Nanobody designs against the pivalyl-CoA mutase small subunit

Target, from unclassified Lachnospiraceae: MRKIRILVAKVGCDIHERGALTMMTVYRDAGMETIYTGRFQSEEGVVNAAINENVDFISVSDLTGSLVIICKKLMDGLKEQGAENDIHVICGGIITDSDREQLEAMGVLGAFGTGYPAEKTVEFIQDYMKDKLD

Starting nanobody (VHH): QVQLQESGGGLVQAGGSLRLSCAVSGSIVRYLDMDWYRQAPGKQRELVASLSFSGRTNYADSVKGRFTITRDNAKNTVYLQMNSLKPEDTAVYYCHADRPAFPRSDGSNEYWGQGTQVTVSS

Folding the sequences together gives this model.
Amino acid sequence: MRKIRILVAKVGCDIHERGALTMMTVYRDAGMETIYTGRFQSEEGVVNAAINENVDFISVSDLTGSLVIICKKLMDGLKEQGAENDIHVICGGIITDSDREQLEAMGVLGAFGTGYPAEKTVEFIQDYMKDKLD
Amino acid sequence: QVQLQESGGGLVQAGGSLRLSCAVSGSIVRYLDMDWYRQAPGKQRELVASLSFSGRTNYADSVKGRFTITRDNAKNTVYLQMNSLKPEDTAVYYCHADRPAFPRSDGSNEYWGQGTQVTVSS
């Protein structure tokens, strides 16, 4: 049974790295293989890294209010590469009710705002992958 | 907000079949953990069938092999197919949803329908 592989990404101008690094620790402690992009990545760069690393998830966070735009570009990039059914996007940061509707509609797998317990995000990922790790 | 509306209940003879529907608005059914519960007069509400966001199903022992939960993403609807009905299946059936993929920060993630009556005559 293989480990879940997850790419943790920061895109654009967002300097708020602490949440991403915290989630890396949480994912790793839950037995996942984690890869961190560093800050200031392009959406195209994140998609390319995700494909090259053969990850199950892109975990992207944004505290600048640009999450919907970022996730749209990630989803479009995955479609362009034919990977939209193999690599799932989950996201976090500042998320309004309107953002949730848009993220759901574009096919993002899950969205977990600031203050949501990190262990519950892990439980969601593990539950989703439970029958997929052969 | 997420709303659930059941339909398809009614009176049916023992051995017959019914299909319950739960129409979902305010969310995409694909992202929901969907359940059917039932409550017979004088009894506690009990879980009948569940269909997780990831596609896993579970059934109460009393209905296993007779009931099937499915979802139709195009119609944004969940179904409970009930076959080989017995008088003890008589109850109000409730649709229930949990939205694990897009939780609000306050943890309010559960939604209930109004219920639909199923009556199985002998």

The site on the mutase subunit centred on a short strand, G110 to G113, and the hydrophobic side chains around it, including L103, L109, F124 and Y128. Charged target residues flanked this patch, with D97, R100 and E104 on one side and D127, K130 and D131 on the other. The starting binder laid CDR3 against the strand, CDR1 near target E104 and CDR2 around target Y128.

Numbering runs sequentially along each chain and follows no antibody scheme. Target residues are marked as such, and all others belong to the binder. Every structure and every shift in binding described here was computed, and none was measured.

The first design put S52R and P100V into the binder, and was likely a better binder than the starting sequence. In CDR2, S52 had made no lasting contact, whereas the longer, positive R52 formed a salt bridge with target D127. In CDR3, V100 rested against target F124 as the proline had. Backbone hydrogen bonds from I28 to target E104 and from P103 to target R100 were lost. The new bridge was a plausible source of the gain, though the changes were not separated here. This became the working design.

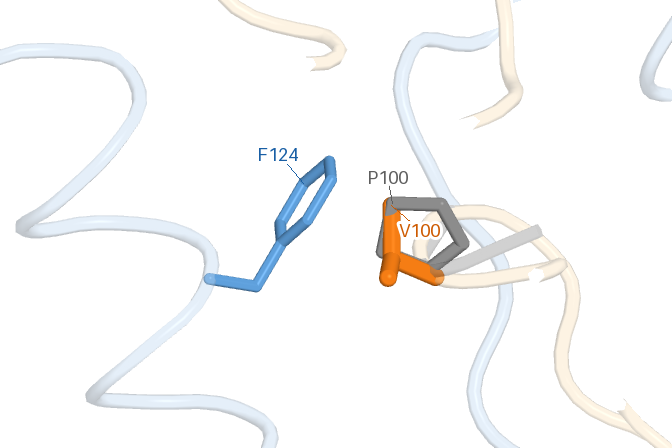
P100V beside target F124, with the old side chain in gray, the new one in orange and target residues in blue. Dashes in these pictures mark polar contacts in a single prediction; the discussion ignores those that don't recur across predictions.

For S54G with R99F, the prediction was much poorer binding. S54 had leaned on target Y128, and R99 had paired with target E104 while lying near the like charge of target R100. The variant could not be placed reliably on the target, so its contacts were unknown. A looser CDR2 or the missing charge pair could have contributed. Neither change was kept.

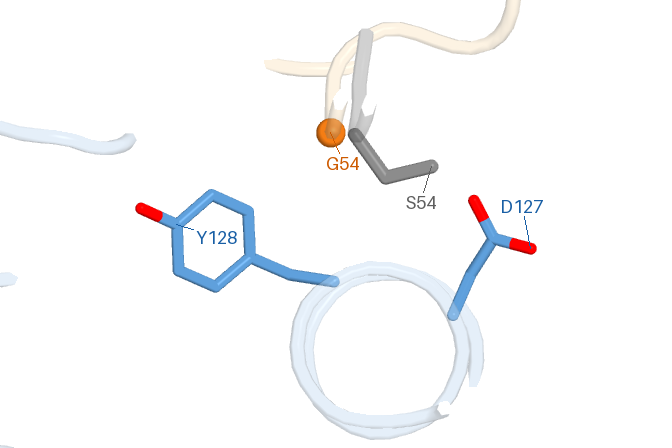
S54G with target D127 and Y128.

R52S and A101P together probably impaired binding severely. The first removed the bridge to target D127. The second altered a CDR3 residue that touched target F124 and made a backbone-to-backbone hydrogen bond with target A111. Proline has no amide hydrogen and restricts the backbone, so it may have disrupted that pairing. No dependable complex emerged, and the working design stayed as it was.

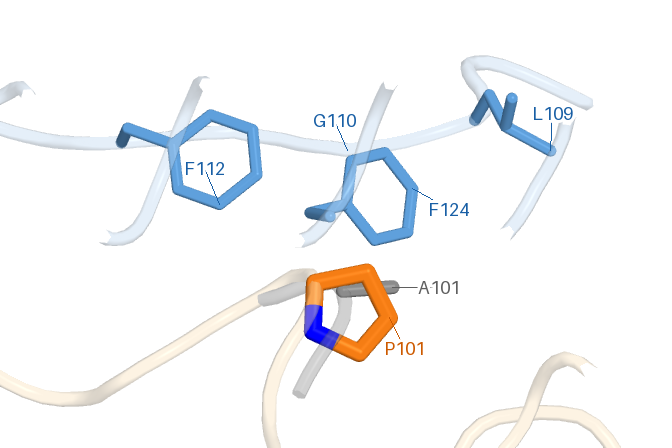
A101P among target L109, G110, F112 and F124.

With Y31V and L32Y in CDR1, the modelled interaction gained strength over the working design. Y31 had packed against target E104, which V31 only grazed, and position 32 had no persistent contact before or after. Nearby, however, R30 gained a salt bridge with target E104, while D33 came close to the like charge of target D127. The benefit may have been indirect, through a loop shape that presented R30 better. Both changes were carried forward.

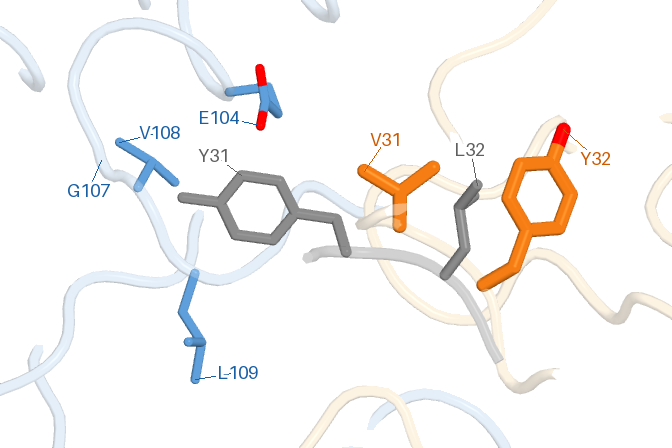
Y31V and L32Y with target E104, G107, V108 and L109.

R52S on its own gave what was likely a far poorer binder than the working design. Serine made no stable contact in place of the bridge to target D127, and the bridge from R30 to target E104 disappeared too. This isolated the value of R52 and suggested that it helped seat the binder across the whole site. The arginine was retained.

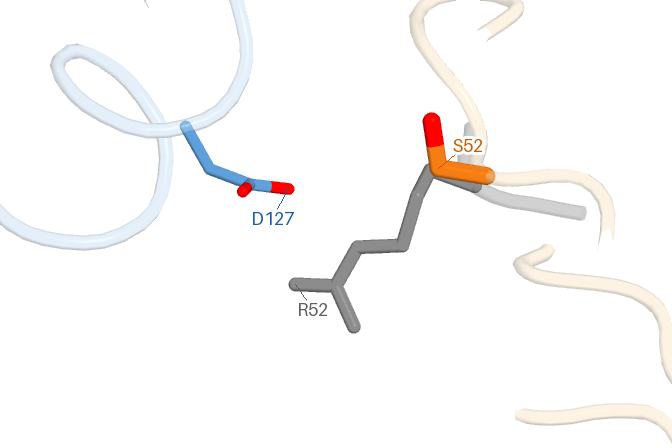
R52S beside target D127.

The computed result for S105D was improved binding. In CDR3, S105 had hydrogen-bonded to the backbone of target T114. D105 instead formed a salt bridge with target R100 and lay against target G113. An acid plausibly suited this spot because it answered a positive target residue that the loop approached with arginines of its own, R99 and R104. The change joined the working design.

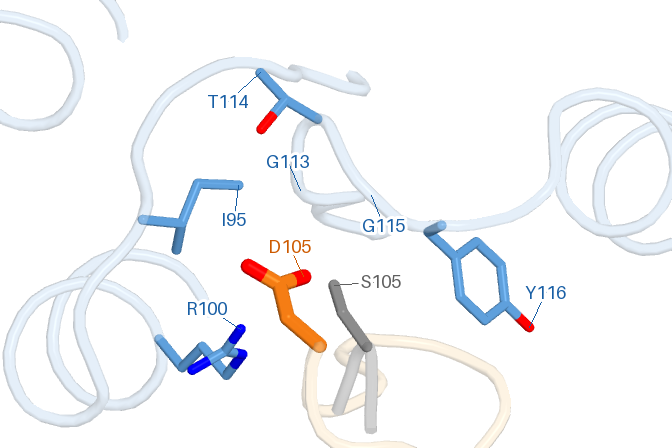
S105D with target I95, R100 and G113 to Y116.

I28H with P103W probably weakened binding a great deal. I28 in CDR1 had only brushed target E104. P103 had fitted against target F112 and Y116, and its backbone bond to target R100 was by now present again. Tryptophan may have been too large there, but the variant had no trustworthy placement and the histidine's share was unknown. The pair was dropped.

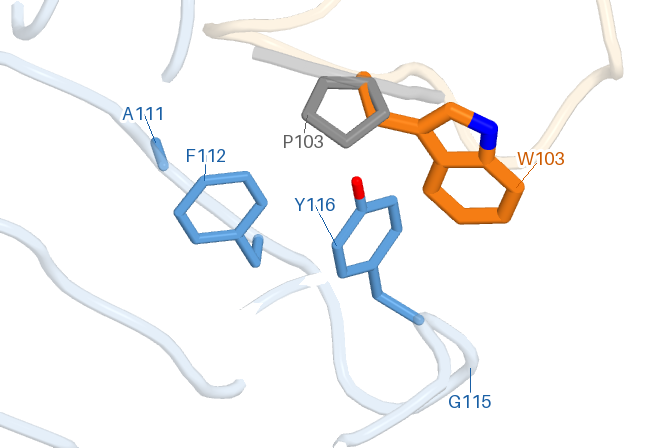
P103W with target A111, F112, G115 and Y116.

The predicted interaction of the R30H and F53Y variant lost strength against the working design. H30 made a hydrogen bond to target E104 where arginine had made a salt bridge. In CDR2, Y53 stayed on target L109 and F124 and added a hydrogen bond to the backbone of target L109, but gave up the phenylalanine's contact with target Y128. The new polar bonds apparently did not repay these losses, and neither change was adopted.

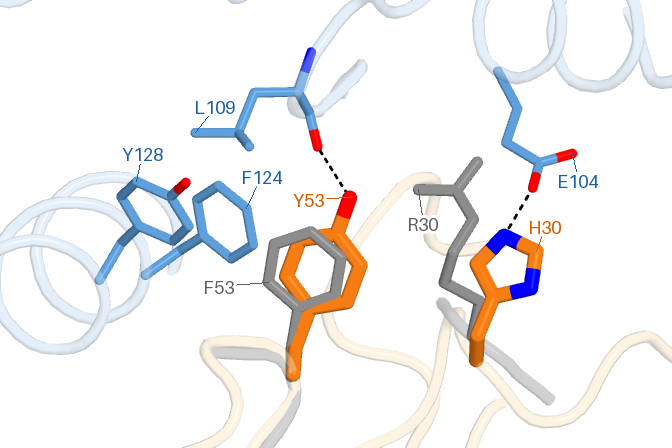
F53Y and R30H with target E104, L109, F124 and Y128.

Placing P103S and R104I in CDR3 likely made a much poorer binder. S103 hydrogen-bonded to the backbone of target A111 and G113 and still touched target Y116, but no longer met target F112. I104 lay against target T96, D97 and R100 without the arginine's salt bridge to target D97. Farther away, R52 lost target D127, and F53 lost target L109 and Y128. The loop seemed to have resettled at the expense of CDR2, so the extra hydrogen bonds were a poor guide to the outcome. The design was set aside.

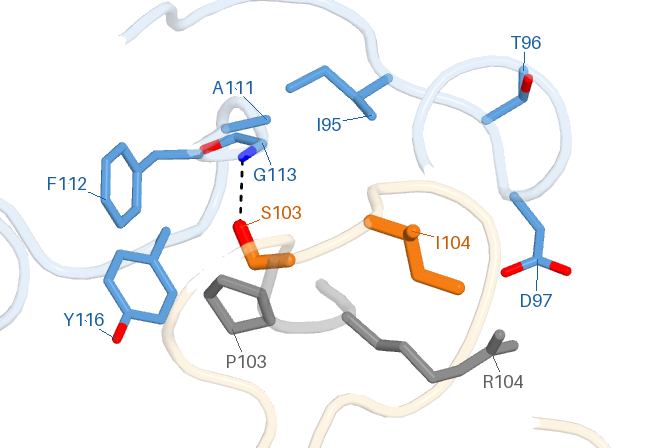
P103S and R104I with target I95 to D97, A111 to G113 and Y116.

The verdict on R52E with R56K was sharply reduced predicted binding. E52 paired with target K130 instead of target D127. R56 in CDR2 had bridged to target D127 and D131 and bonded to the backbone of the former. K56 did none of this, yet remained against the positive target K130. D105 also lost its bridge to target R100. This edge appeared to prefer arginines facing its acids, and both were kept.

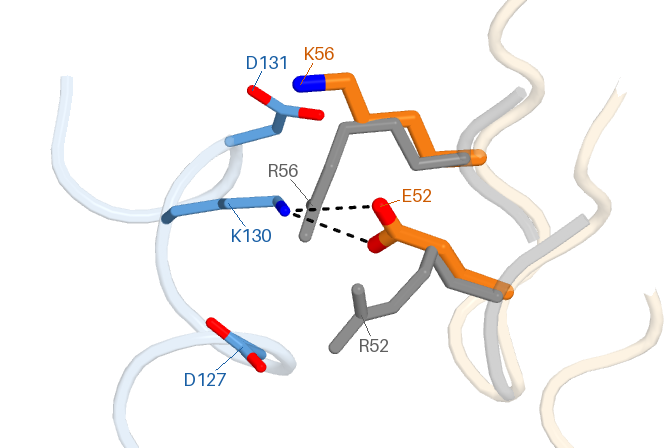
R56K and R52E with target D127, K130 and D131.

V100G plus A101V probably did heavy damage to binding. Both original residues had rested on target F124, with A101 also pairing with the backbone of target A111. Glycine would remove packing and add flexibility, while a branched valine might crowd the close approach to the strand. These remained guesses, since the bound arrangement was too uncertain to read. The working design was unchanged.

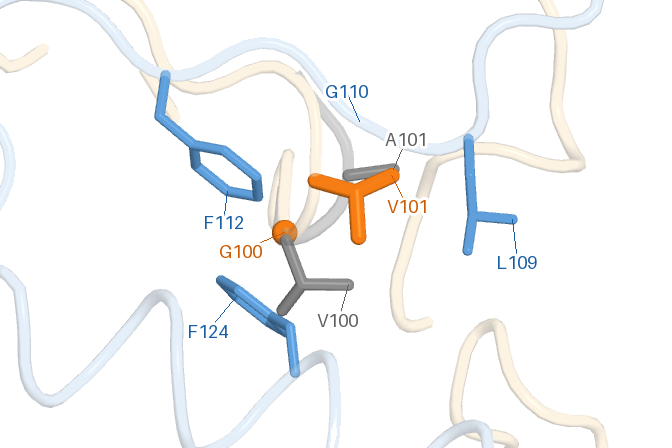
A101V and V100G with target L109, G110, F112 and F124.

With F53G and F102L, the interaction was expected to lose much of its strength. F53 had covered target L109, F124 and Y128. F102 in CDR3 had nestled among target R100, L103, E104 and V108 to A111. No convincing binding position was found for the variant. Removing both rings presumably stripped much of the hydrophobic centre, although the loss could not be divided between them. Both phenylalanines stayed.

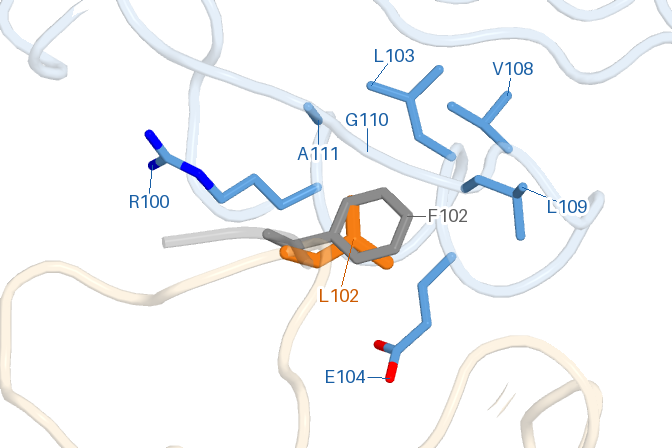
F102L among target R100, L103, E104 and V108 to A111.

R99E and R104Q yielded a binder that was likely poorer than the working design. R99 had been only marginally in touch with target R100, and E99 found no regular partner despite its complementary charge. Q104 merely skimmed target D97, R100 and Y116, where R104 had held a salt bridge to target D97. Losing that bridge was the simplest explanation, though it was not tested alone. Neither change went forward.

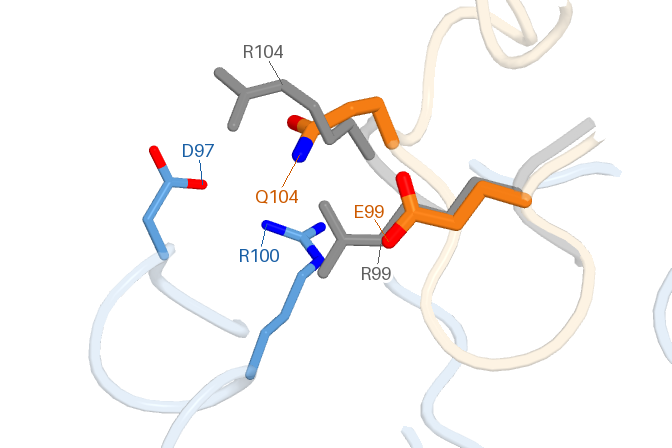
R104Q and R99E with target D97 and R100.

For D105N, the modelled outcome was poorer binding. Asparagine is close to aspartate in size but has no charge. It gave up the bridge to target R100 and the contact with target G113, and bonded to the backbone of target T114 as serine once had. The backbone bond from P103 to target R100 went as well. Both neutral residues thus pointed to charge as the useful feature, and D105 remained.

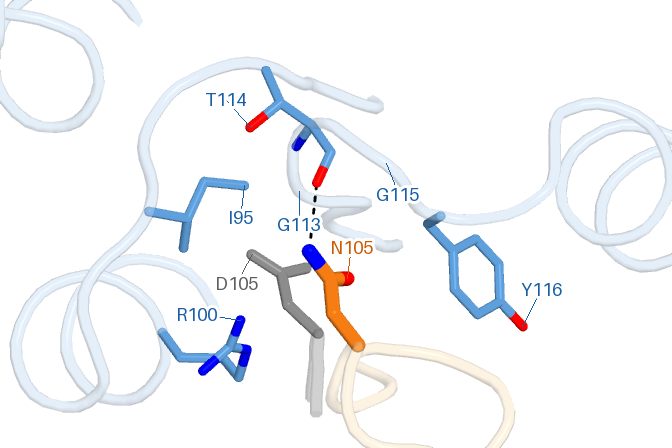
D105N with target I95, R100 and G113 to Y116.

A101F alone probably impaired binding greatly. Alanine had fitted against target F124 while its backbone bonded to target A111, but the phenylalanine variant could not be positioned with confidence. Together with the proline and valine designs, this suggested that there was little spare room where the two backbones met. The alanine was kept.

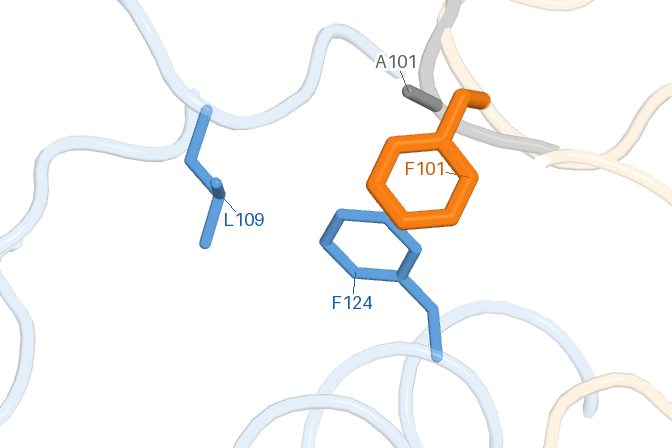
A101F with target L109 and F124.

The F102Y variant made a weaker computed interaction than the working design. Tyrosine kept nearly the same neighbours, with a hydrogen bond to the backbone of target V108 replacing the packing against that residue. Burying a hydroxyl means taking it out of water, and the new bond may not have covered that cost. The change was not taken up.

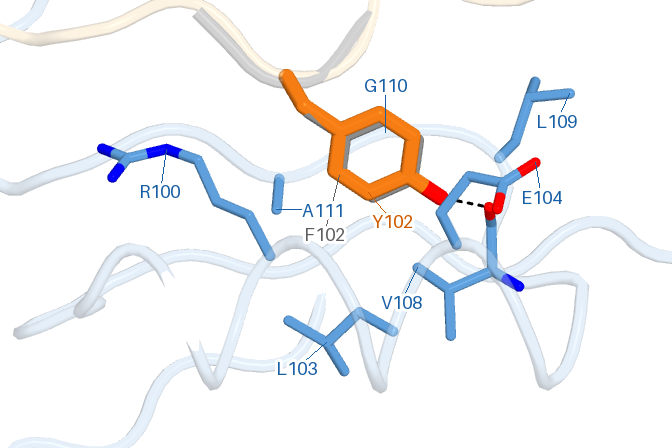
F102Y among target R100, L103, E104 and V108 to A111.

R52S combined with R99Y likely left a far poorer binder. S52 made only glancing contact with target D127 in place of the salt bridge. Y99 engaged more than arginine had, lying against target R100 and hydrogen-bonding to target E104, but R30 lost its bridge to that glutamate and V100 came away from target F124. R52S had already been very costly alone, so this showed only that the tyrosine did not rescue it. The working design stood.

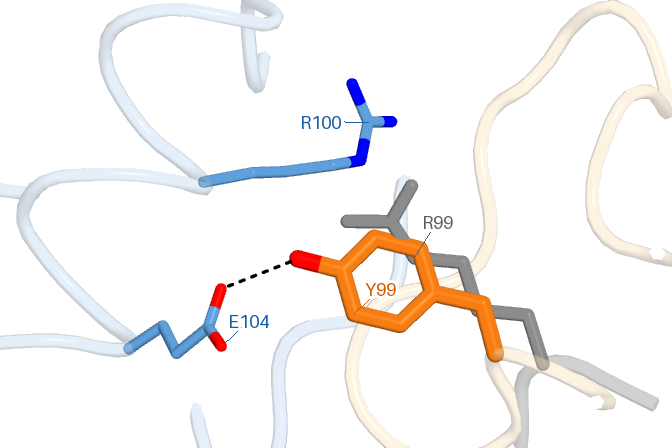
R99Y with target R100 and E104.

The prediction for R30Y was poorer binding. Tyrosine lay against target E104 but could not replace the arginine's salt bridge, and the bridge from D105 to target R100 was also lost. As with histidine, touching the glutamate seemed to be worth less than matching its charge. R30 was retained.

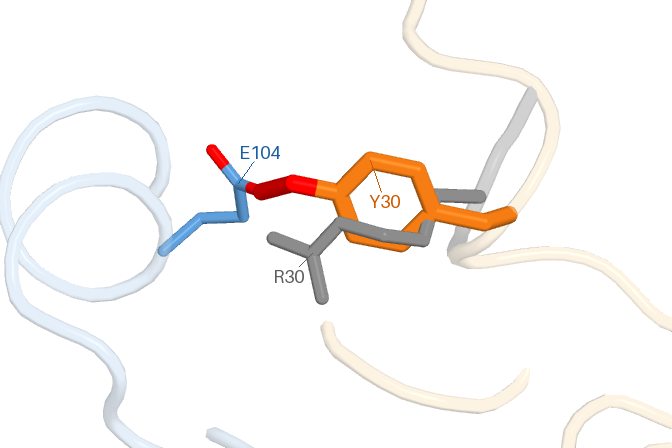
R30Y beside target E104.

The best design overall carried Y31V, L32Y, S52R, P100V and S105D. It was predicted to bind far better than the starting nanobody, with moderate confidence in the modelled interface.

Final sequence: QVQLQESGGGLVQAGGSLRLSCAVSGSIVRVYDMDWYRQAPGKQRELVASLRFSGRTNYADSVKGRFTITRDNAKNTVYLQMNSLKPEDTAVYYCHADRVAFPRDDGSNEYWGQGTQVTVSS

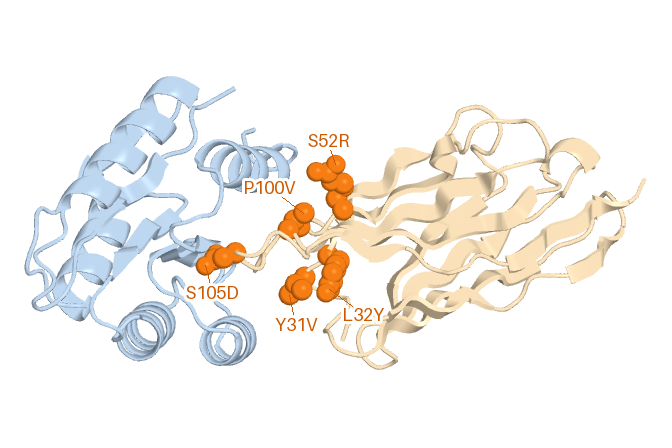
The whole final complex, with the target in pale blue, the binder in pale orange and the side chains that differ from the start as orange spheres.

The predictions favored a closely fitted hydrophobic centre with matched charges around it. In the centre, that meant a small A101 pairing with the target strand, an unsubstituted F102 ring beside target L103 and L109, and a compact P103 against target F112 and Y116. F53 and V100 added nonpolar cover over target F124. Around the edge, single changes supported arginine at 52 for target D127, arginine at 30 for target E104 and aspartate at 105 for target R100. R56, facing target D127 and D131, and R104, facing target D97, also looked worth keeping, although their evidence came from paired changes, as did that for positions 31, 32, 53, 100 and 103.

The predictions argued against bulk at 101, a hydroxyl on the ring at 102, stripping out the central aromatics, and neutralizing or reversing the edge charges. New hydrogen bonds did not appear to compensate when a design gave up salt bridges or close packing to make them.